The target is a DUF4235 domain-containing protein from Proteus, or possibly one domain of it.

Target sequence: MSLCRWVAQASGALVVLASAYCAQKAVDEALQQRPELSDDSRQTARLGAAFTCAVIVGSVVDKSIQALFKP

Starting nanobody (VHH), numbered sequentially along the chain: QVQLVESGGGLAKPGGSLRLSCVATGTFFIALLMGWYRQAPGKDRELVAEIAINGGTNYADSVKGRFTISRDDAKNAVYLQMSDLKSEDTAVYYCNILTFSVYGGPPPVRLYWGQGTRVTVSS

Structure prediction before any mutation:
Amino acid sequence: MSLCRWVAQASGALVVLASAYCAQKAVDEALQQRPELSDDSRQTARLGAAFTCAVIVGSVVDKSIQALFKP
Amino acid sequence: QVQLVESGGGLAKPGGSLRLSCVATGTFFIALLMGWYRQAPGKDRELVAEIAINGGTNYADSVKGRFTISRDDAKNAVYLQMSDLKSEDTAVYYCNILTFSVYGGPPPVRLYWGQGTRVTVSS
Repeated sequence: MSLCRWVAQASGALVVLASAYCAQKAVDEALQQRPELSDDSRQTARLGAAFTCAVIVGSVVDKSIQALFKP
Repeated sequence: QVQLVESGGGLAKPGGSLRLSCVATGTFFIALLMGWYRQAPGKDRELVAEIAINGGTNYADSVKGRFTISRDDAKNAVYLQMSDLKSEDTAVYYCNILTFSVYGGPPPVRLYWGQGTRVTVSS
């Protein structure tokens, strides 16, 4: 594995994590106006958003790395 | 965007039953959280029941054992089965859905409210 490919993969992992964190914050922002919310339901929504976002962004990152290092 | 359409409200006698329905239409989304709220005249809107993406449910103490929330992800629908209705249940009921979607642009998480359906329980 080349150094350039390793750096690309490490950078992509950071983008996925940052994107998942932002999705959780988006849940918090959207829920500011909801009158009542159990802590369990809020956390489940945050984790659902983070997981969904990570799958989508991770797929895009993987395809981008493949395109950059394609024979 | 997403539009929520509520139905199933109306008049009931004490001890009776009603089933509320809420169907979401519009762009693709994943429903992170679905729920029902109610607002009696002169009072604040309160949570009645909610159901999370993992199927976990939460109910207000006043309706536990009488109301059941469910969801149908194939139809993008949430339901509230109300049984053993009491005059205290009289209110306008609103459905509420927290959505995740990449197809609507920023922000990817949005909260939608229905128009409300009136439930009246009279003795």

All structures and outcomes here come from computation, and none from measurement.

Trial 1 combines I53->H in the binder's CDR2 with L98->I and F100->Y in CDR3, and predicted binding is weaker. H53 reaches target G48 and I98 keeps leucine's contact with target L31, but binder A52 and N54 both leave target T44. F100 lies against target A49, T52 and C53, whereas Y100 loses A49. A hydroxyl may suit this largely nonpolar patch poorly, though the mutations cannot be judged separately.

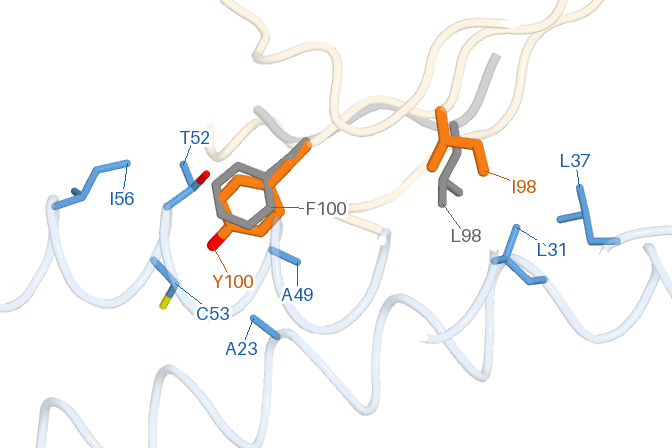
F100->Y and L98->I near target L31, A49, T52 and C53, with old side chains gray, new ones orange and target residues blue. Throughout, dashed lines are the polar contacts of just the one model drawn; the text follows the consensus of the predictions, so the two can differ.

Trial 2 makes L32->W and L33->Y in CDR1, along with F100->S. The result is a far poorer predicted binder, with no dependable placement on the target. In the incumbent, still the starting design, L32 rests against target A45, G48 and A49, and L33 against target R34. Such small helix residues let a binder approach closely, so tryptophan may not fit, while serine gives up the hydrophobic surface of F100.

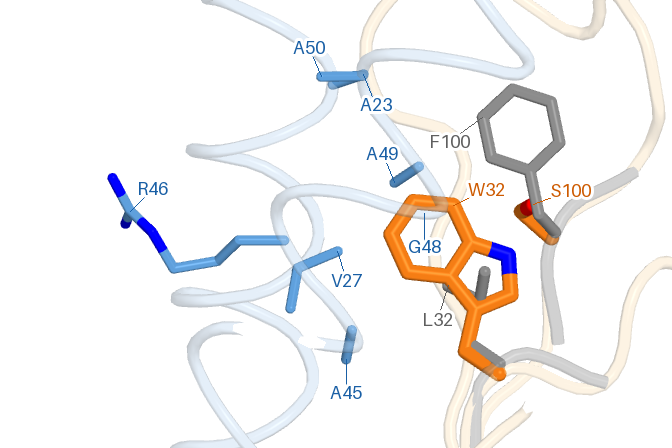
L32->W and F100->S overlaid on the incumbent's pose, near target A45, G48 and A49.

In trial 3, P108->R in CDR3 is predicted to be harmful. Neither residue touches the target consistently. Elsewhere, binder V109 gains target A30 and binder W113 gains target R34, but the salt bridge from binder E50 to R34 disappears. Removing proline may alter the loop, an indirect effect that the contacts cannot confirm.

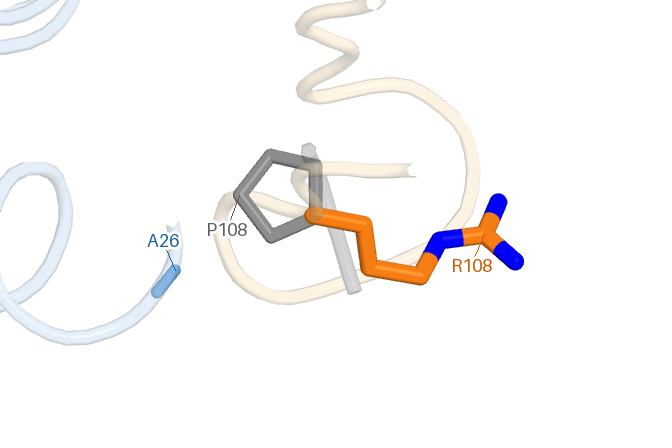
P108->R beside target A26.

Trial 4 tests N54->S in CDR2, and predicted binding weakens. N54 leans on target T44, whereas the serine variant cannot be positioned reliably. The amide may help shape the loop, but one modest contact does little to explain the result.

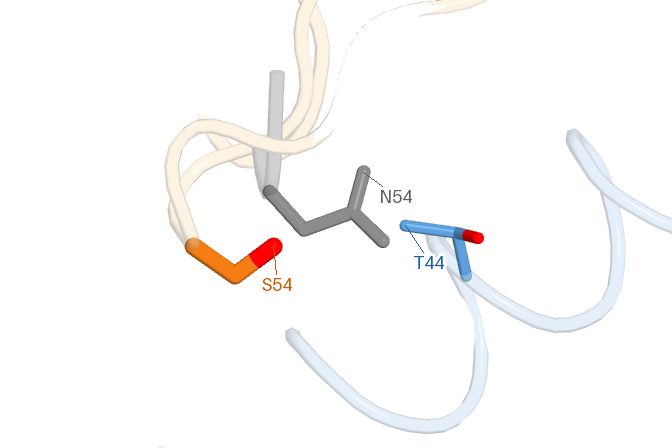
N54->S beside target T44.

With A52->N in CDR2, trial 5 gives a better predicted binder. Alanine only touches target T44. Asparagine keeps that contact and also reaches target S41, forming a hydrogen bond. A short amide is a natural partner for a serine hydroxyl, which plausibly explains the gain even though binder N54 slips off T44. This design becomes the incumbent.

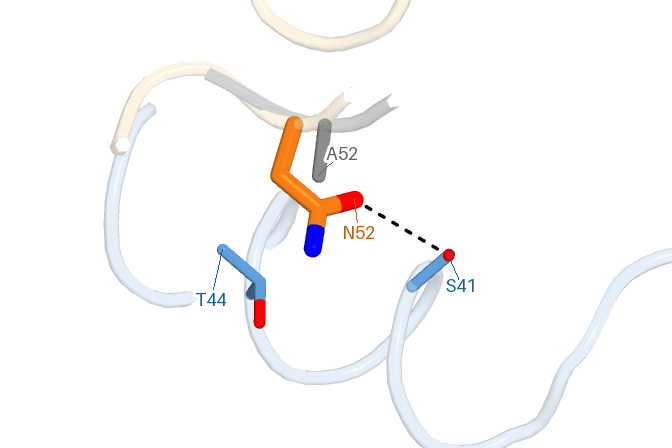
A52->N beside target S41 and T44.

Trial 6 pairs N52->R with L98->G and is predicted to be severely damaging. No credible complex emerges. Arginine may be too long to reproduce the hydrogen bond to target S41, and glycine removes the side chain that meets target L31. Either could be responsible.

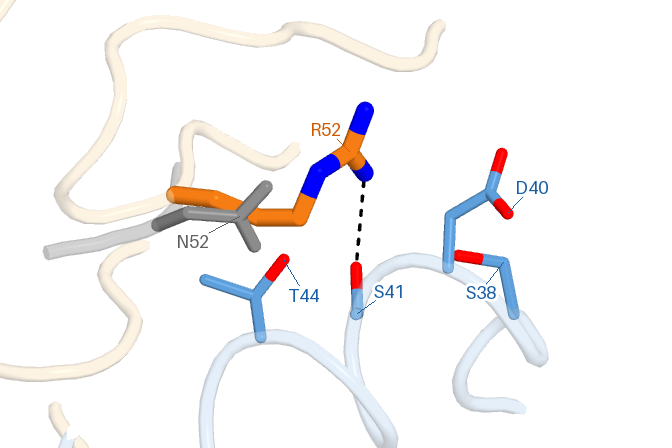
N52->R near target D40, S41 and T44.

Trial 7 introduces L32->F and L33->F, and predicted binding is much weaker. In the incumbent, L32 covers target G48 and A49, while L33 now sits against target S41. The variant's position is uncertain. Both replacements remain hydrophobic, so the likely difficulty is fitting larger, rigid rings so near the target helix.

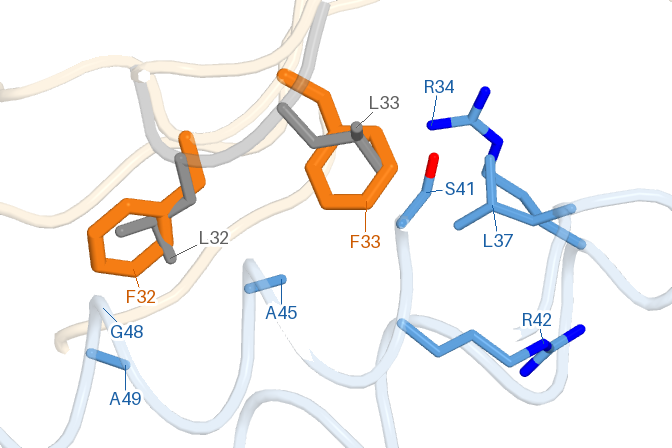
L32->F and L33->F near target S41, G48 and A49.

In trial 8, L32->V, L33->E and L98->P together make a far poorer predicted binder, again without a trustworthy binding mode. Valine shortens the reach toward target G48 and A49, and glutamate puts a charge where leucine meets target S41. Proline could distort the base of CDR3 as well as disturb its contact with target L31. The causes remain entangled.

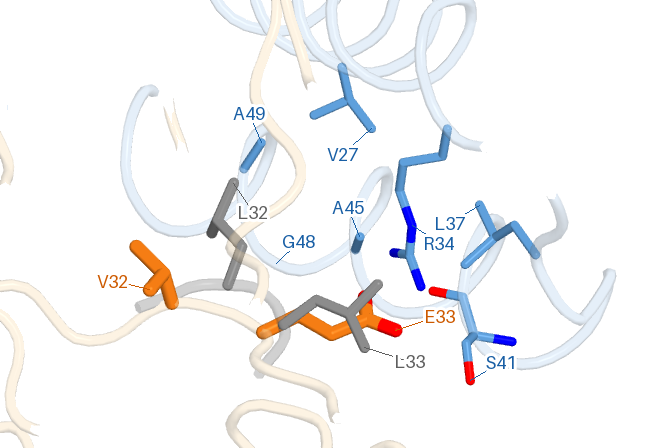
L32->V and L33->E overlaid on the incumbent's pose, near target S41, G48 and A49.

Trial 9 joins L32->F and N52->S to L111->V in CDR3. The set is predicted to be very harmful, and its docking is unresolved. Phenylalanine may crowd target G48 and A49, while the shorter serine and valine may fall short of target S41 and R34, which N52 and L111 respectively contact.

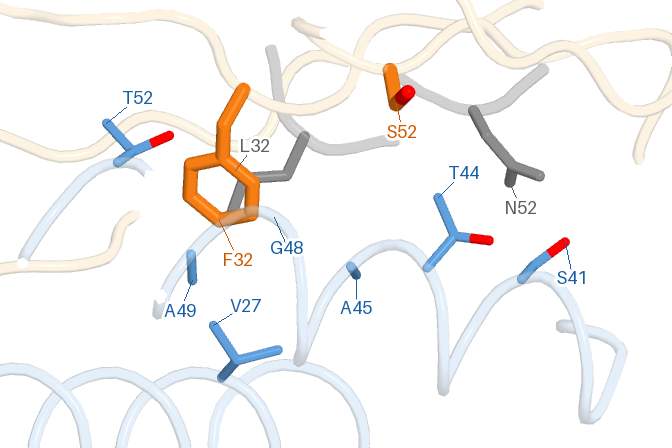
L32->F and N52->S near target S41, T44, G48 and A49.

For trial 10, the mutations are L33->Y, N52->H and L98->I, and predicted binding falls sharply. No reliable arrangement is found. Binder L33 and N52 both adjoin target S41, so placing rings at both positions may overfill that space. Isoleucine can reach target L31, as trial 1 shows, but its own effect is unknown.

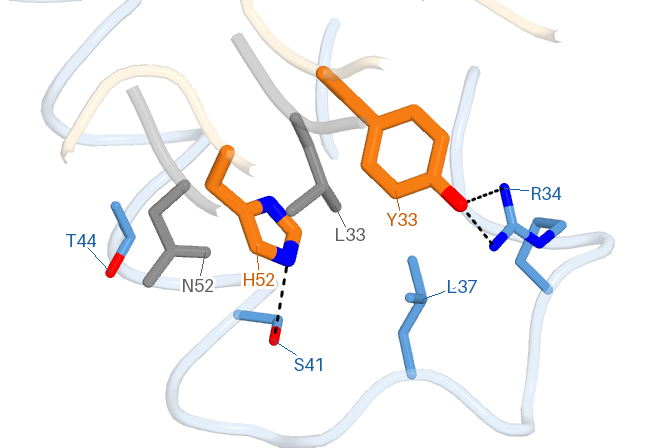
N52->H and L33->Y near target R34, S41 and T44.

Trial 11 makes only L98->F, which is predicted to be highly damaging. Leucine contacts target L31, but with phenylalanine the nanobody has no convincing placement. Here the loss belongs to a single mutation, and it suggests that shape matters at this site as well as hydrophobicity.

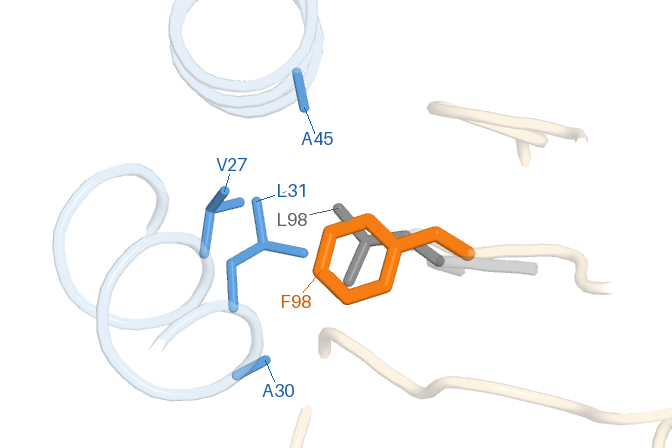
L98->F near target V27, A30, L31 and A45.

Trial 12 combines L32->V with L33->F and yields a much poorer predicted binder whose orientation is uncertain. Shrinking the residue over target G48 and A49 does not make up for enlarging its neighbor at target S41. The two leucines probably fill distinct spaces and cannot simply trade volume.

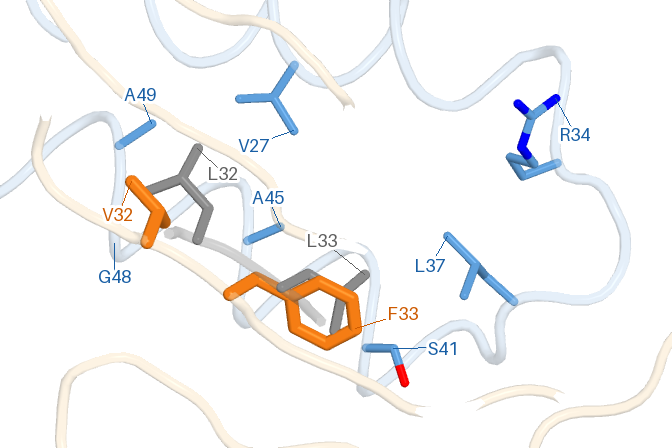
L32->V and L33->F near target S41, G48 and A49.

Trial 13 brings V109->A and L111->W into CDR3, and predicted binding is stronger. A109 keeps target V27 but gives up A26. Where L111 touches only target R34, W111 spreads across A30, R34 and L37 and hydrogen-bonds to the backbone of A30. The indole offers both a broad face and an NH donor, which seems well suited to this end of the target helix, although the mutations are not tested apart.

The surroundings adjust too. Binder L32 gains target V27, and binder L33 gains target L37. Framework Y37 leaves target R34 and hydrogen-bonds to the side chain of target E36 instead of its backbone. Both mutations pass into the new incumbent.

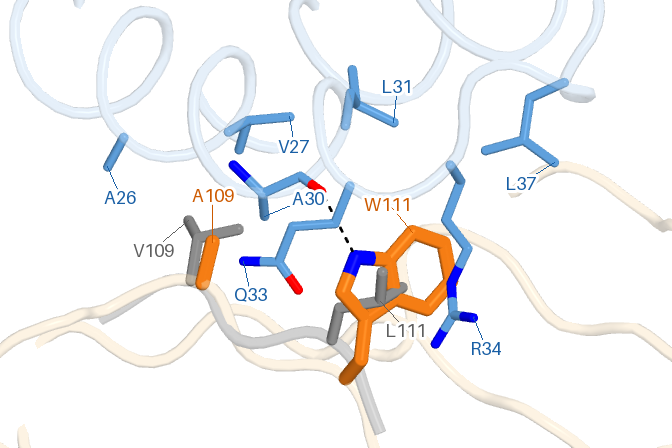
L111->W and V109->A near target V27, A30, R34 and L37.

In trial 14, N54->Y with W111->R is predicted to be strongly harmful, leaving no dependable model of the complex. Arginine removes the ring lying across target A30, R34 and L37 and could be repelled by R34. Tyrosine also adds bulk where N54 again touches target T44, so position 111 cannot take all the blame.

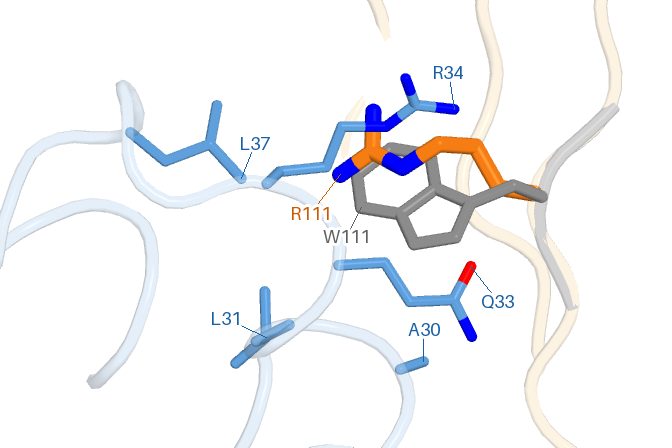
W111->R overlaid on the incumbent's pose, near target A30, R34 and L37.

Trial 15 tries N52->H with Y103->W in CDR3, a pair predicted to be tolerated, with essentially no change. N52 by now hydrogen-bonds to target D40 and S41. Histidine keeps the bond to S41 while resting against D40 and T44. W103 makes fuller contact with target I56, which tyrosine only grazes, but binder E50 loses its hydrogen bond to target S38. Gains and losses may cancel, and the incumbent stays. Histidine can evidently be accommodated at position 52, so it need not be the cause of trial 10's result.

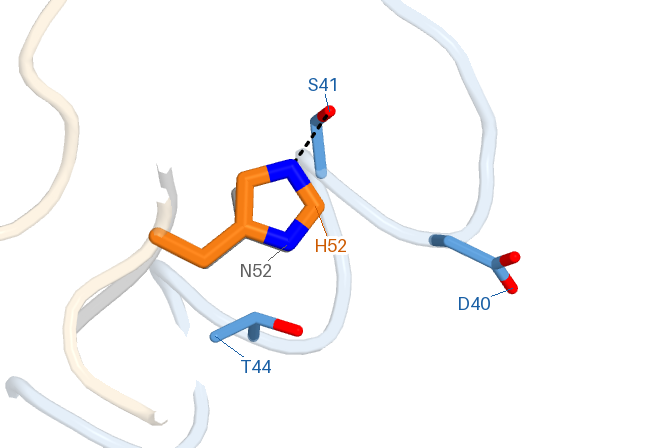
N52->H beside target D40, S41 and T44.

Trial 16 tests R110->N in CDR3, which is predicted to be harmless but no real help. Neither side chain maintains a target contact, consistent with a position that is free to vary. Binder I30 picks up target T52, yet the incumbent is unchanged.

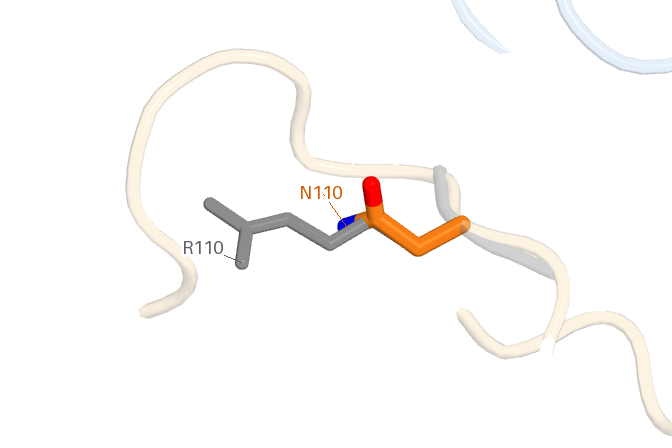
R110->N, with no target residue close enough to show.

Trial 17 makes E50->Y and N52->S in CDR2, plus F100->M, and the variant is a poorer predicted binder. Y50 touches target L37 but lacks glutamate's hydrogen bonds to target S38 and S41. S52 retains only target T44, losing the bonds to D40 and S41. M100 keeps target A49 and T52 while dropping A23 and C53, and binder L32 leaves target A45 and G48. Polar pairing and hydrophobic coverage both diminish, and either may account for the decline.

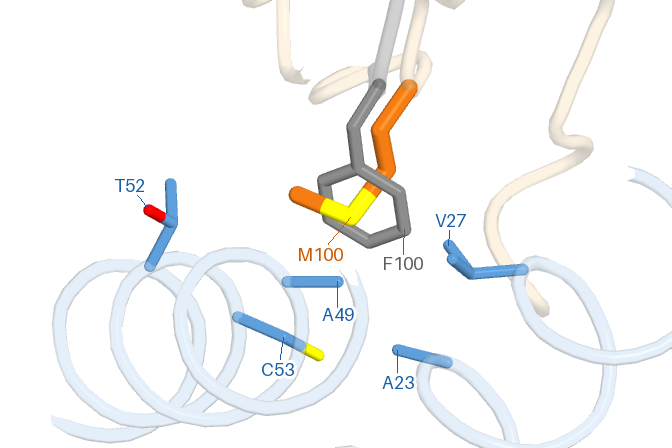
F100->M near target A23, A49, T52 and C53.

In trial 18, L33->I, P108->R and R110->N together are predicted to be advantageous. Isoleucine exchanges leucine's contact with target L37 for contacts with S41 and A45. R108 only brushes target A26, which proline sits against, and N110 stays clear of the target. Binder I30, E50 and V102 gain target T52, L37 and C53 respectively, while binder L32 loses target G48.

A better fit of isoleucine against the helix is a reasonable inference, since R110->N alone changes little and P108->R alone is predicted to harm the starting design. However, L33->I is never isolated, and arginine may behave differently in this altered loop. All three mutations enter the incumbent.

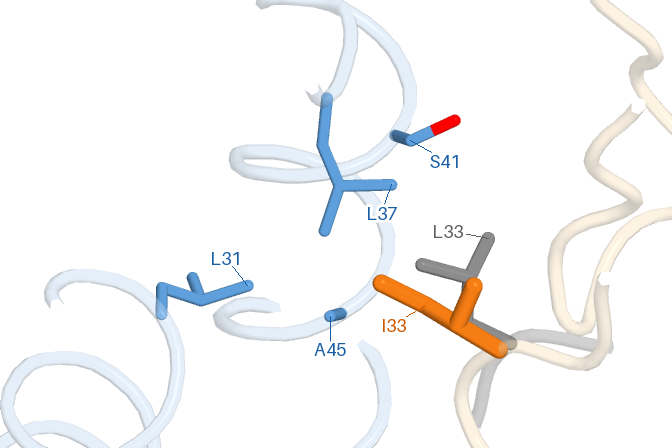
L33->I near target L37, S41 and A45.

Trial 19 enlarges two CDR3 residues through V102->I and A109->V, and predicted binding is weaker. I102 keeps target I56 but loses C53. V109 adds target A26 to its contact with V27, yet binder L32 loses V27 and binder N96 loses its hydrogen bond to target R34. The added bulk may push the loop out of register.

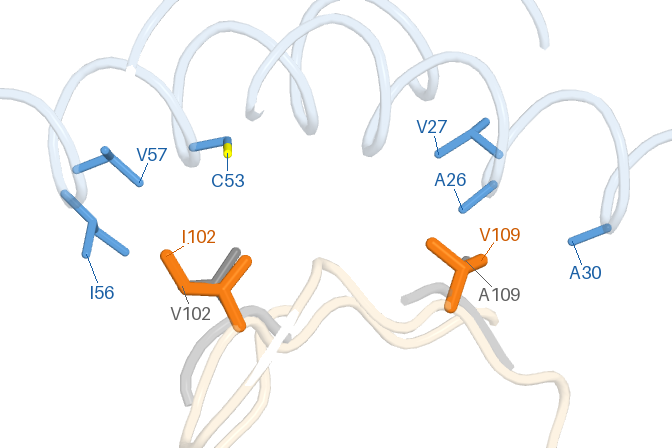
A109->V and V102->I near target A26, V27, C53 and I56.

The best design overall is that of trial 18, which carries L33->I, A52->N, P108->R, V109->A, R110->N and L111->W. It is a far better predicted binder than the start, and its interface is modelled with confidence.

Final sequence: QVQLVESGGGLAKPGGSLRLSCVATGTFFIALIMGWYRQAPGKDRELVAEININGGTNYADSVKGRFTISRDDAKNAVYLQMSDLKSEDTAVYYCNILTFSVYGGPPRANWYWGQGTRVTVSS

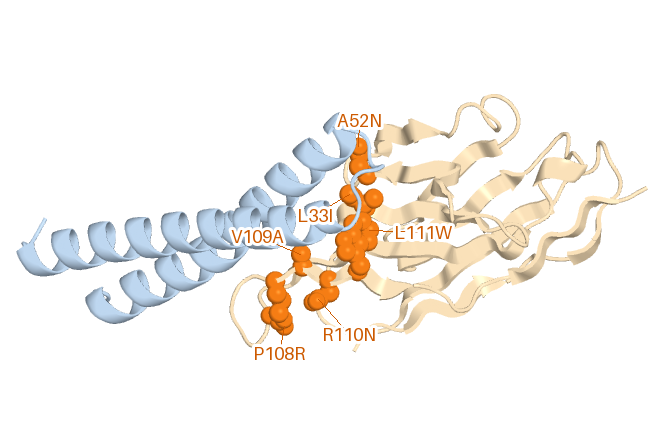
The final complex, with the target pale blue, the binder pale orange and side chains that differ from the start as orange spheres.

Against this target, the predictions favor closely fitted hydrophobic side chains on the alanine-rich helices. Binder L32 covers target V27, A45 and A49, binder I33 meets target S41 and A45, and binder F100 spans target A23, A49, T52 and C53. Compact V102 and A109 suit the flanks, and position 98 is best left as leucine. A large ring is favored at position 111, where tryptophan covers target A30, Q33, R34 and L37 and donates a hydrogen bond to the backbone.

The polar stretch between the target's helices calls for hydrogen-bonding partners: binder N96 for R34, Y37 for E36, E50 for S38 and S41, and N52 for D40 or S41. N54 is worth keeping beside target T44, while position 110 has latitude. The predictions argue against phenylalanine at 98 and, less directly because those mutations come in groups, against aromatic rings at 32 and 33, arginine at 52 or 111, and replacing E50 or F100.